Mutating a nanobody against an Asp23/Gls24 family protein

The target was an Asp23/Gls24 family envelope stress response protein from Eubacteriales.

Target sequence: MEPKNNKATGSMKISEEVVATIVKSVLSEIEGVHSLATRPVAPSEMLMKNASLKPITIYLSADVAAIDICVNLCFGVKLKSIAEQIQQKVKDTVQDMTGIAVSKVNVFVAGAKPKEQA

Starting nanobody, numbered sequentially rather than by an antibody scheme: QVQLQESGGGLVQAGGSLRLSCTTSGLTSRINEISWFRQAPGEEREFVGAIVRIIGLTDYADSVKGRFTISRDNAKNTFYLQMNSLKTEDTAVYYCAAGRLIGLTSPEDYRYWGQGTQVTVSS

In silico complex, binder last:
Amino acid sequence: MEPKNNKATGSMKISEEVVATIVKSVLSEIEGVHSLATRPVAPSEMLMKNASLKPITIYLSADVAAIDICVNLCFGVKLKSIAEQIQQKVKDTVQDMTGIAVSKVNVFVAGAKPKEQA
Amino acid sequence: QVQLQESGGGLVQAGGSLRLSCTTSGLTSRINEISWFRQAPGEEREFVGAIVRIIGLTDYADSVKGRFTISRDNAKNTFYLQMNSLKTEDTAVYYCAAGRLIGLTSPEDYRYWGQGTQVTVSS
Repeated sequence: MEPKNNKATGSMKISEEVVATIVKSVLSEIEGVHSLATRPVAPSEMLMKNASLKPITIYLSADVAAIDICVNLCFGVKLKSIAEQIQQKVKDTVQDMTGIAVSKVNVFVAGAKPKEQA
Repeated sequence: QVQLQESGGGLVQAGGSLRLSCTTSGLTSRINEISWFRQAPGEEREFVGAIVRIIGLTDYADSVKGRFTISRDNAKNTFYLQMNSLKTEDTAVYYCAAGRLIGLTSPEDYRYWGQGTQVTVSS
């Protein structure tokens, strides 16, 4: 594994990729989350040097992270409830595992999908 | 009661390979990282590598990158350190340790420790 050294934290080199992998693990355990989704890049975002198509984007600054997550939800879930659950669980887990403060978790819902056959 | 037990140490020729095991019991959900440290005679304990328990990501000290690999067997509650291309400077007592925060490399950041297993690399 090769950690990126773009943004150092106060404890050690916790890279954006490490945090994103933690977030993926958390999302896989939340009932009602179907899959990760890429969000469309708006024309104004295409002109920005930080435009991102990734389902999970981590913005690290000092010892604080902001996290953007784009998902498809399972059909039939309560949107507000599942979004709040994602926000709380992602924040709690990232802070517990890394010691990095999480200032916000933005959840973007790309769509709804039926549950897959087991 | 968190317990860690290393095994697999021994004598090996330079250039050889050895696999250490860290058998764990009682790991709580708050334990997120299993790490390997080593201590050569007259030196302080040195970080070797770590594995993040729930996601399987690994990190290594520069001195061992490309030669050592950490893996796990969740069914056996066991973590492994595969050591290849061993050098005489790898001679040390190897310890496994467990902690809450990931990405930390200092021995004082880890609460739980095994007893250690001796690895001796002869020239």

All structures and binding outcomes here came from computational predictions, not measurements.

The first candidate carried G103→L in the binder's CDR3 loop and, computationally, bound more favorably than the starting design. Glycine had only grazed target M12 and I14, whereas leucine packed against both and reached target V18. The added side chain probably helped by covering hydrophobic surface that glycine left open. The mutation was carried forward.

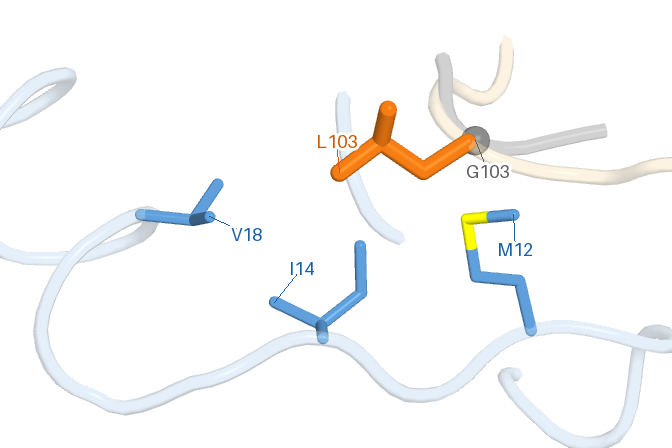
G103→L is shown with target M12, I14 and V18, with the old residue in gray, the new one in orange and the target's residues in blue. Dashes in these pictures mark polar contacts in a single prediction; some don't hold up in repeat predictions, and the text doesn't count them.

With L101→S swapped into CDR3, the nanobody ended up a far weaker predicted binder than the best design so far. Leucine had rested against target T98, and with serine the complex could not be modelled reliably. A small polar side chain presumably could not replace that packing, and L101 stayed.

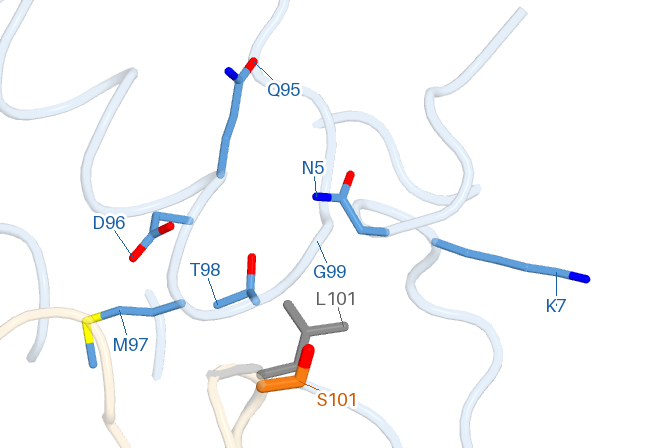
L101→S is laid onto the earlier design's pose, near target Q95 through G99.

Predicted binding after R30→I, in CDR1, was far worse than that of the best design so far. Arginine had packed against target D96 and formed a salt bridge with it. Isoleucine has no charge to pair with an aspartate, which may be why no trustworthy pose emerged. R30 was retained.

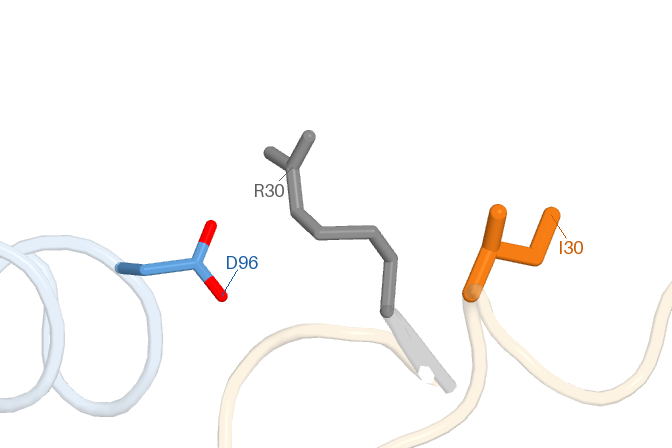
R30→I is shown with target D96.

In the calculations, the binder carrying L103→A bound much less favorably than the best design so far. Its placement became uncertain, where leucine had lain against target M12, I14 and V18. Together with the glycine comparison, this suggested that the position needed a side chain long enough to reach the hydrophobic patch. Leucine was kept.

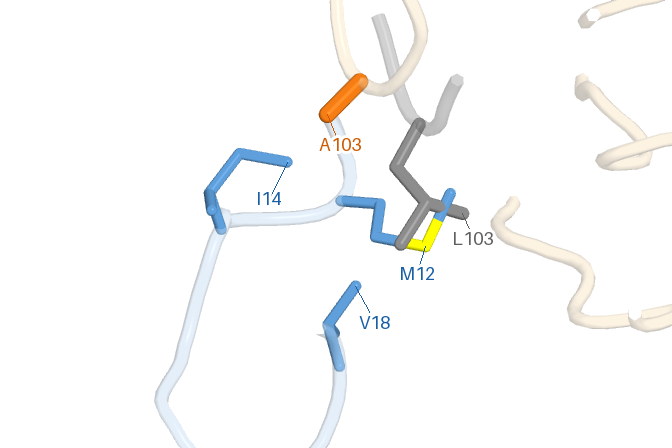
L103→A is shown with target M12, I14 and V18.

Swapping in D59→L, in CDR2, gave a candidate expected to bind much like the best design so far. Both side chains packed against target M12, and elsewhere binder T105 gained a hydrogen bond to the backbone of target G10. The negative charge seemed dispensable in this background, but leucine brought no net advantage and was not adopted.

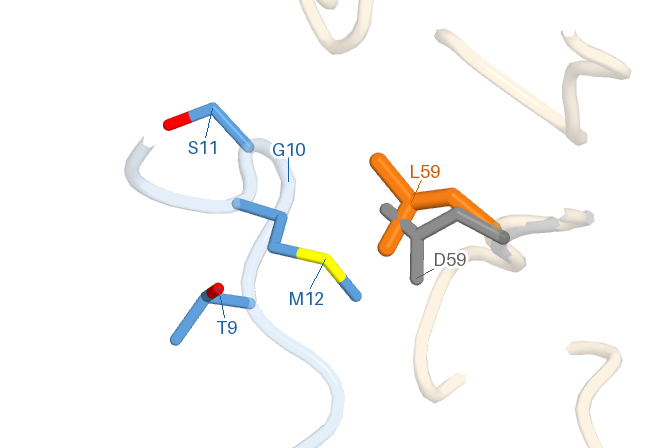
D59→L is shown near target T9 through M12, with the old binder laid onto the new pose.

Modelled binding after S106→P, in CDR3, fell far below that of the best design so far. Serine had made no persistent contact with the target, so contacts did not explain why the candidate lacked a dependable pose. Proline restricts the backbone and removes its amide hydrogen, so it may have distorted the loop. S106 remained.

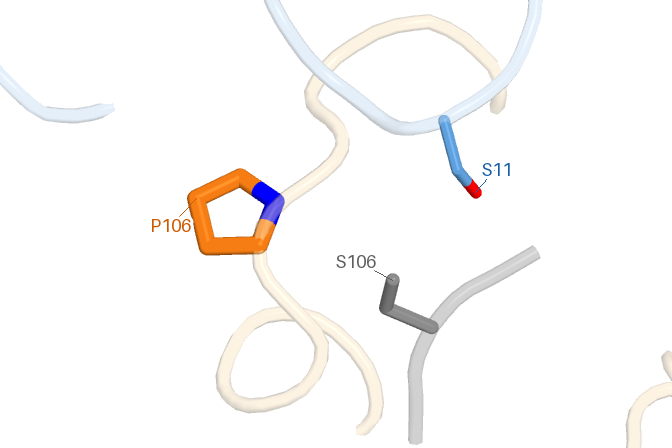
S106→P is laid onto the earlier design's pose, near target S11.

Computationally, the binder carrying L57→W in CDR2 compared very unfavorably with the best design so far. Leucine had sat against V18 on a target helix, while the tryptophan candidate could not be placed with confidence. The indole ring was perhaps too bulky for this spot, and the mutation was dropped.

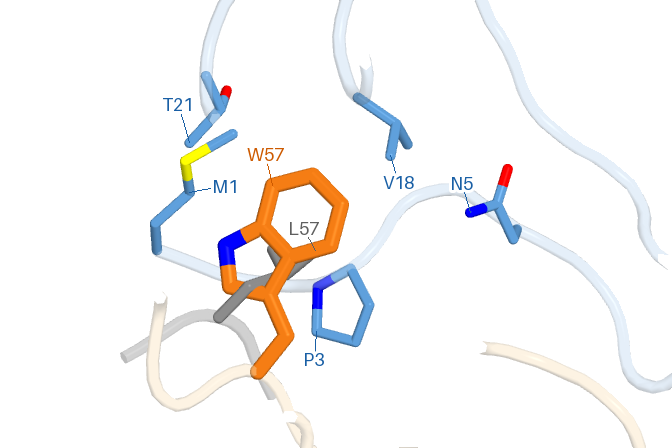
L57→W is shown with target residues including V18 and T21.

With R30→A, the nanobody came out a much weaker predicted binder than the best design so far. Alanine could not supply the salt bridge to target D96, and no convincing complex was found. Since a small side chain fared poorly just as isoleucine had, losing arginine's charge and reach seemed a likelier cause than crowding. R30 stayed.

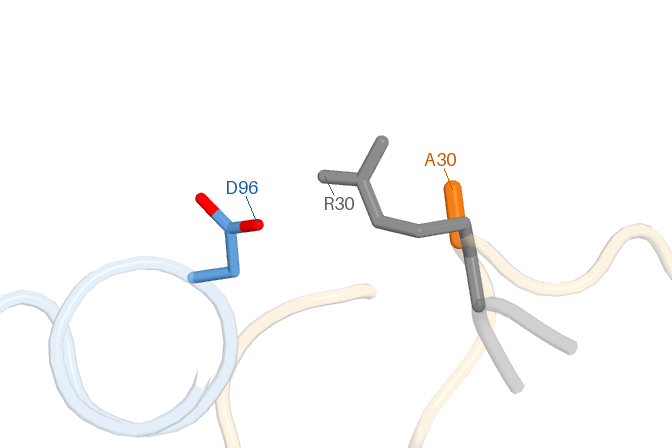
R30→A is shown with target D96.

Binding after I55→K, in CDR2, was predicted to be far worse than that of the best design so far. Isoleucine had packed against target T21 and I22, and lysine left the binding arrangement unresolved. Burying a charge against this uncharged piece of helix would probably be costly. I55 was kept.

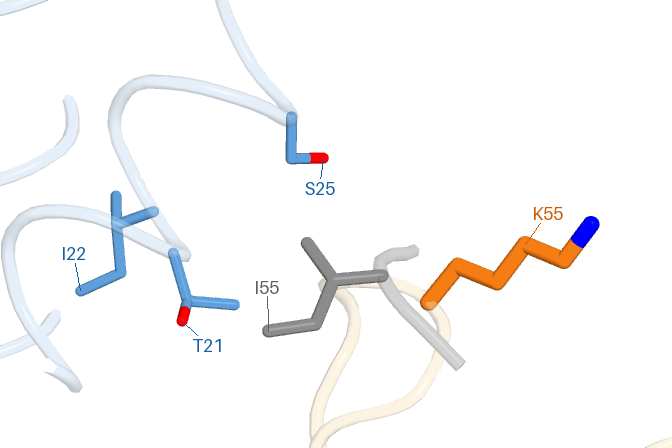
I55→K is shown with target T21, I22 and S25.

In the modelling, the binder carrying R30→L bound far less favorably than the best design so far. With arginine's pairing to target D96 removed, there was again no reliable pose. Isoleucine, alanine and leucine differ in size and branching but are all nonpolar, which pointed to the salt bridge as the important feature. R30 was retained.

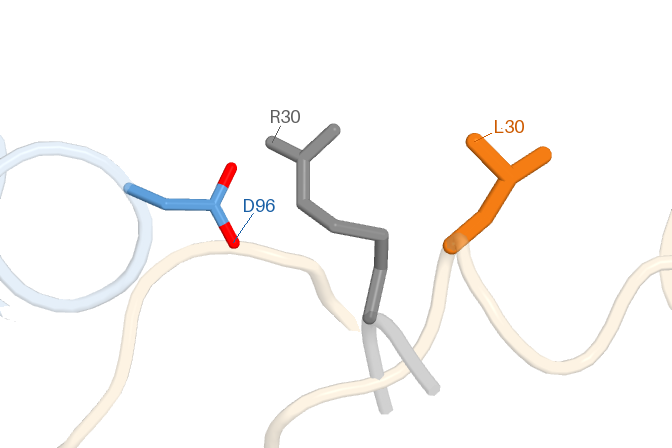
R30→L is shown with target D96.

Putting I102→T into CDR3 produced a far weaker predicted binder than the best design so far. Isoleucine had nestled against target I14, M97 and T98, with a hydrogen bond between its backbone and that of M97. The threonine candidate had no well-defined placement. Threonine could in principle make the same backbone bond, so its smaller, more polar side chain was the likely problem. I102 stayed.

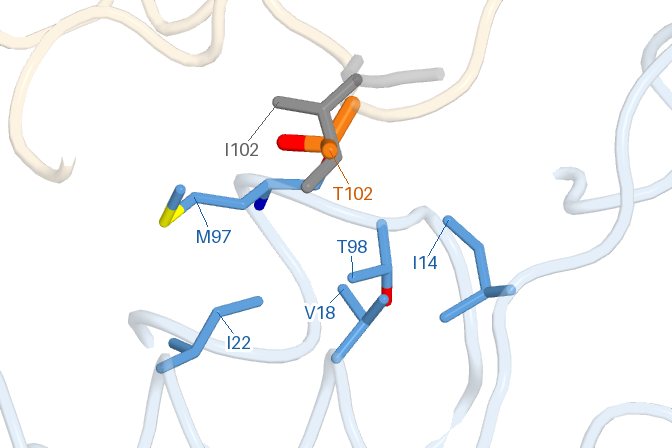
I102→T is laid onto the earlier design's pose, with target I14, V18, I22, M97 and T98.

Computed binding after L57→F was worse than that of the best design so far. Phenylalanine packed against target V18 as leucine had, but binder N32 lost a hydrogen bond to target D96. The rigid ring may have kept its local contact at the expense of the fit elsewhere. The mutation was set aside.

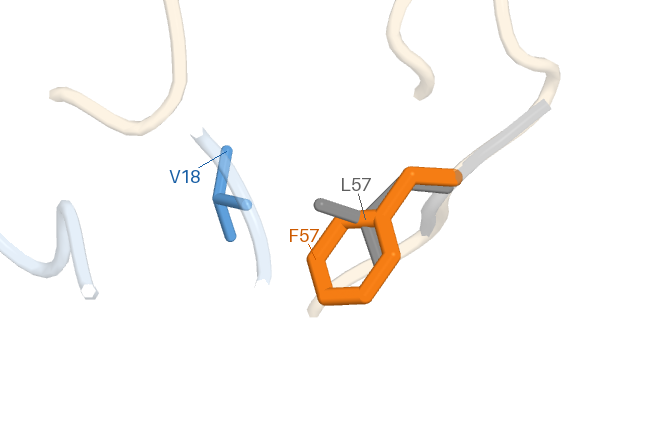
L57→F is shown with target V18.

Computationally, the binder carrying I54→R in CDR2 bound more favorably than the best design so far. Isoleucine had packed only against target M97. Arginine kept that contact, added packing against target S25 and T93, hydrogen-bonded to S25 and formed a salt bridge with target E29. Its long aliphatic stem apparently preserved the nonpolar contact while its charged tip reached polar partners on the helix. R54 was carried forward alongside L103.

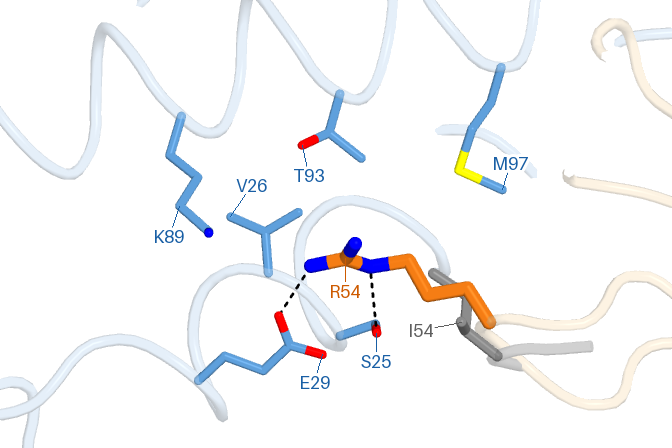
I54→R is shown with target residues including S25, E29, T93 and M97.

Swapping E108→W into CDR3 left a weaker predicted binder than the best design so far. Glutamate had no lasting contact with the target, and tryptophan merely brushed target K4. These contacts did not account for the decline. E108 was kept.

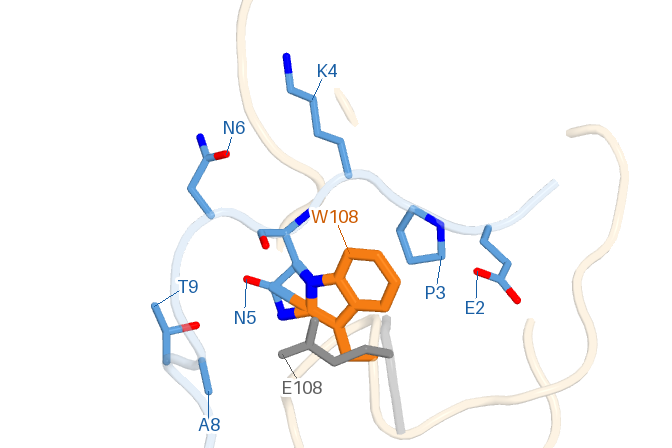
E108→W is shown with target E2 through N6, A8 and T9.

Predicted binding after L104→A, in CDR3, was better than that of the best design so far. Neither residue held a steady contact with the target, but the binder shifted its position. Binder D59 gained a hydrogen bond to target S11, and binder T105 packed against target T9. In this comparison, binder L103 also gained packing on target M12 while losing it on V18. The benefit therefore seemed indirect, perhaps because a smaller side chain let the binder settle against the target's N-terminal loop. A104 joined R54 and L103.

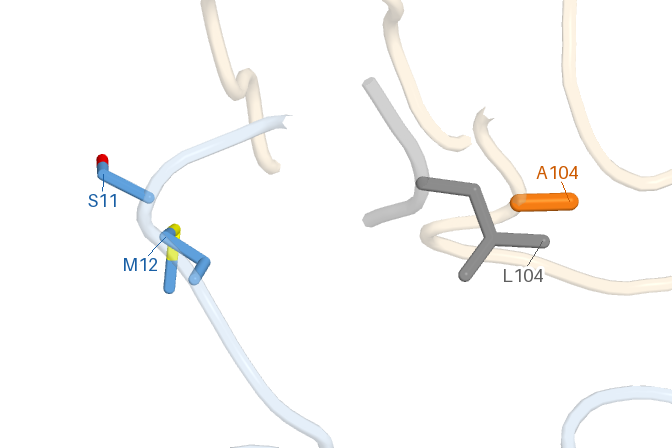
L104→A is shown with target S11 and M12.

In the calculations, the binder carrying the reversion R54→I bound less favorably than the best design so far. Isoleucine still packed against target M97 but gave up the contacts with target S25 and the salt bridge to target E29. This supported the idea that arginine's polar interactions mattered in the shifted pose too. R54 stayed.

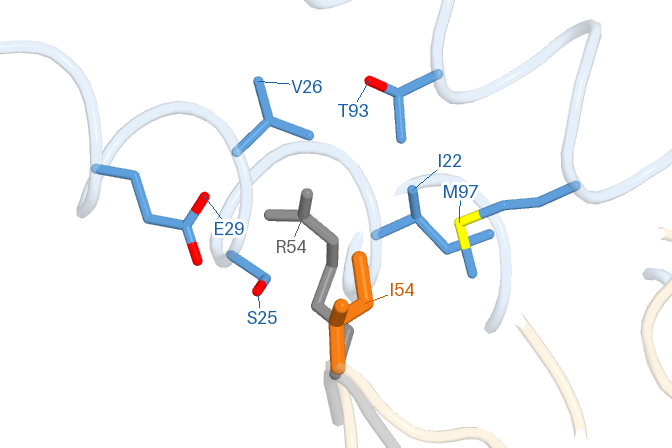
R54→I is shown with target residues including S25, E29 and M97.

With R100→K in CDR3, the nanobody ended up a far weaker predicted binder than the best design so far. Lysine preserved the packing and salt bridge with target D96 but lost the hydrogen bond to its backbone. Binder R30 also stopped packing against target D96, as did binder T105 against target T9, although binder L103 regained target V18. Positive charge alone appeared insufficient, possibly because arginine's broad guanidinium group can engage a side chain and a backbone together. R100 was retained.

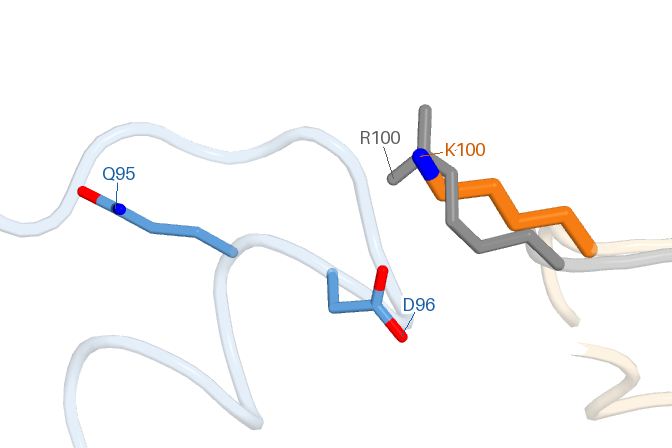
R100→K is shown with target Q95 and D96.

Modelled binding after L57→F, now in the presence of R54 and A104, was far worse than that of the best design so far. Leucine had packed against target M12 and V18, whereas phenylalanine made no consistent contact. The pose moved, and binder D59 lost its hydrogen bond to target S11 while binder T105 lost its packing on target T9. Both had appeared with L104→A, which may explain why the ring cost more here than before. L57 was kept.

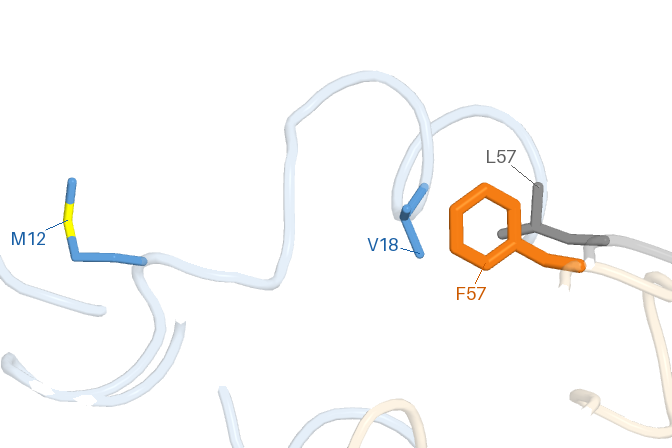
L57→F is shown with target M12 and V18.

The best design overall carried I54→R + G103→L + L104→A. It was predicted to bind far better than the starting nanobody, with moderate confidence in the modelled interface.

Final sequence: QVQLQESGGGLVQAGGSLRLSCTTSGLTSRINEISWFRQAPGEEREFVGAIVRRIGLTDYADSVKGRFTISRDNAKNTFYLQMNSLKTEDTAVYYCAAGRLILATSPEDYRYWGQGTQVTVSS

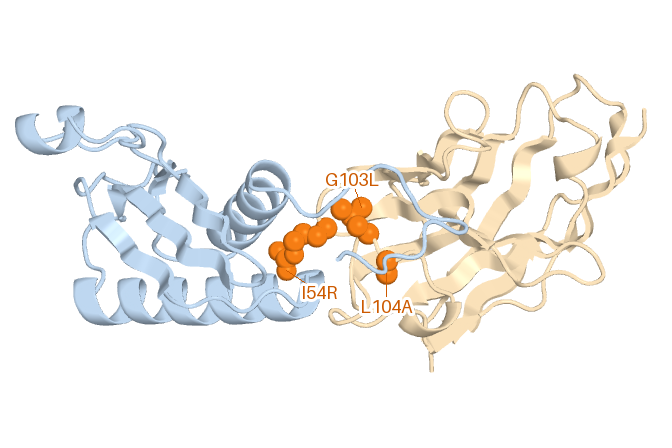
The whole final complex is shown with the target in pale blue, the binder in pale orange and the side chains that differ from the start as orange spheres.

Taken together, the predictions favored a binder that combined aliphatic packing with well-placed arginines. The packing came from binder I55 on target T21 and I22, binder L57 on target M12 and V18, binder L101 on target T98, binder I102 on target I14, M97 and T98, and binder L103 on target M12, K13 and I14. Arginine was preferred at binder positions 30 and 100, facing target D96, and at 54, reaching target S25 and E29. Alanine was favored over leucine at binder position 104, apparently through its effect on the pose. Binder F47, D59, K65 and T105 met the target loop from T9 to M12, and binder N32 met target D96 and M97, but the side chains needed at those positions were not established.

On the binder, the predictions argued against polar replacements at 55, 101 and 102, very small residues at 103, aromatic rings at 57, nonpolar residues at 30 and even lysine at 100. They also disfavored proline at 106 and tryptophan at 108, so a position without a steady target contact was not necessarily free to change.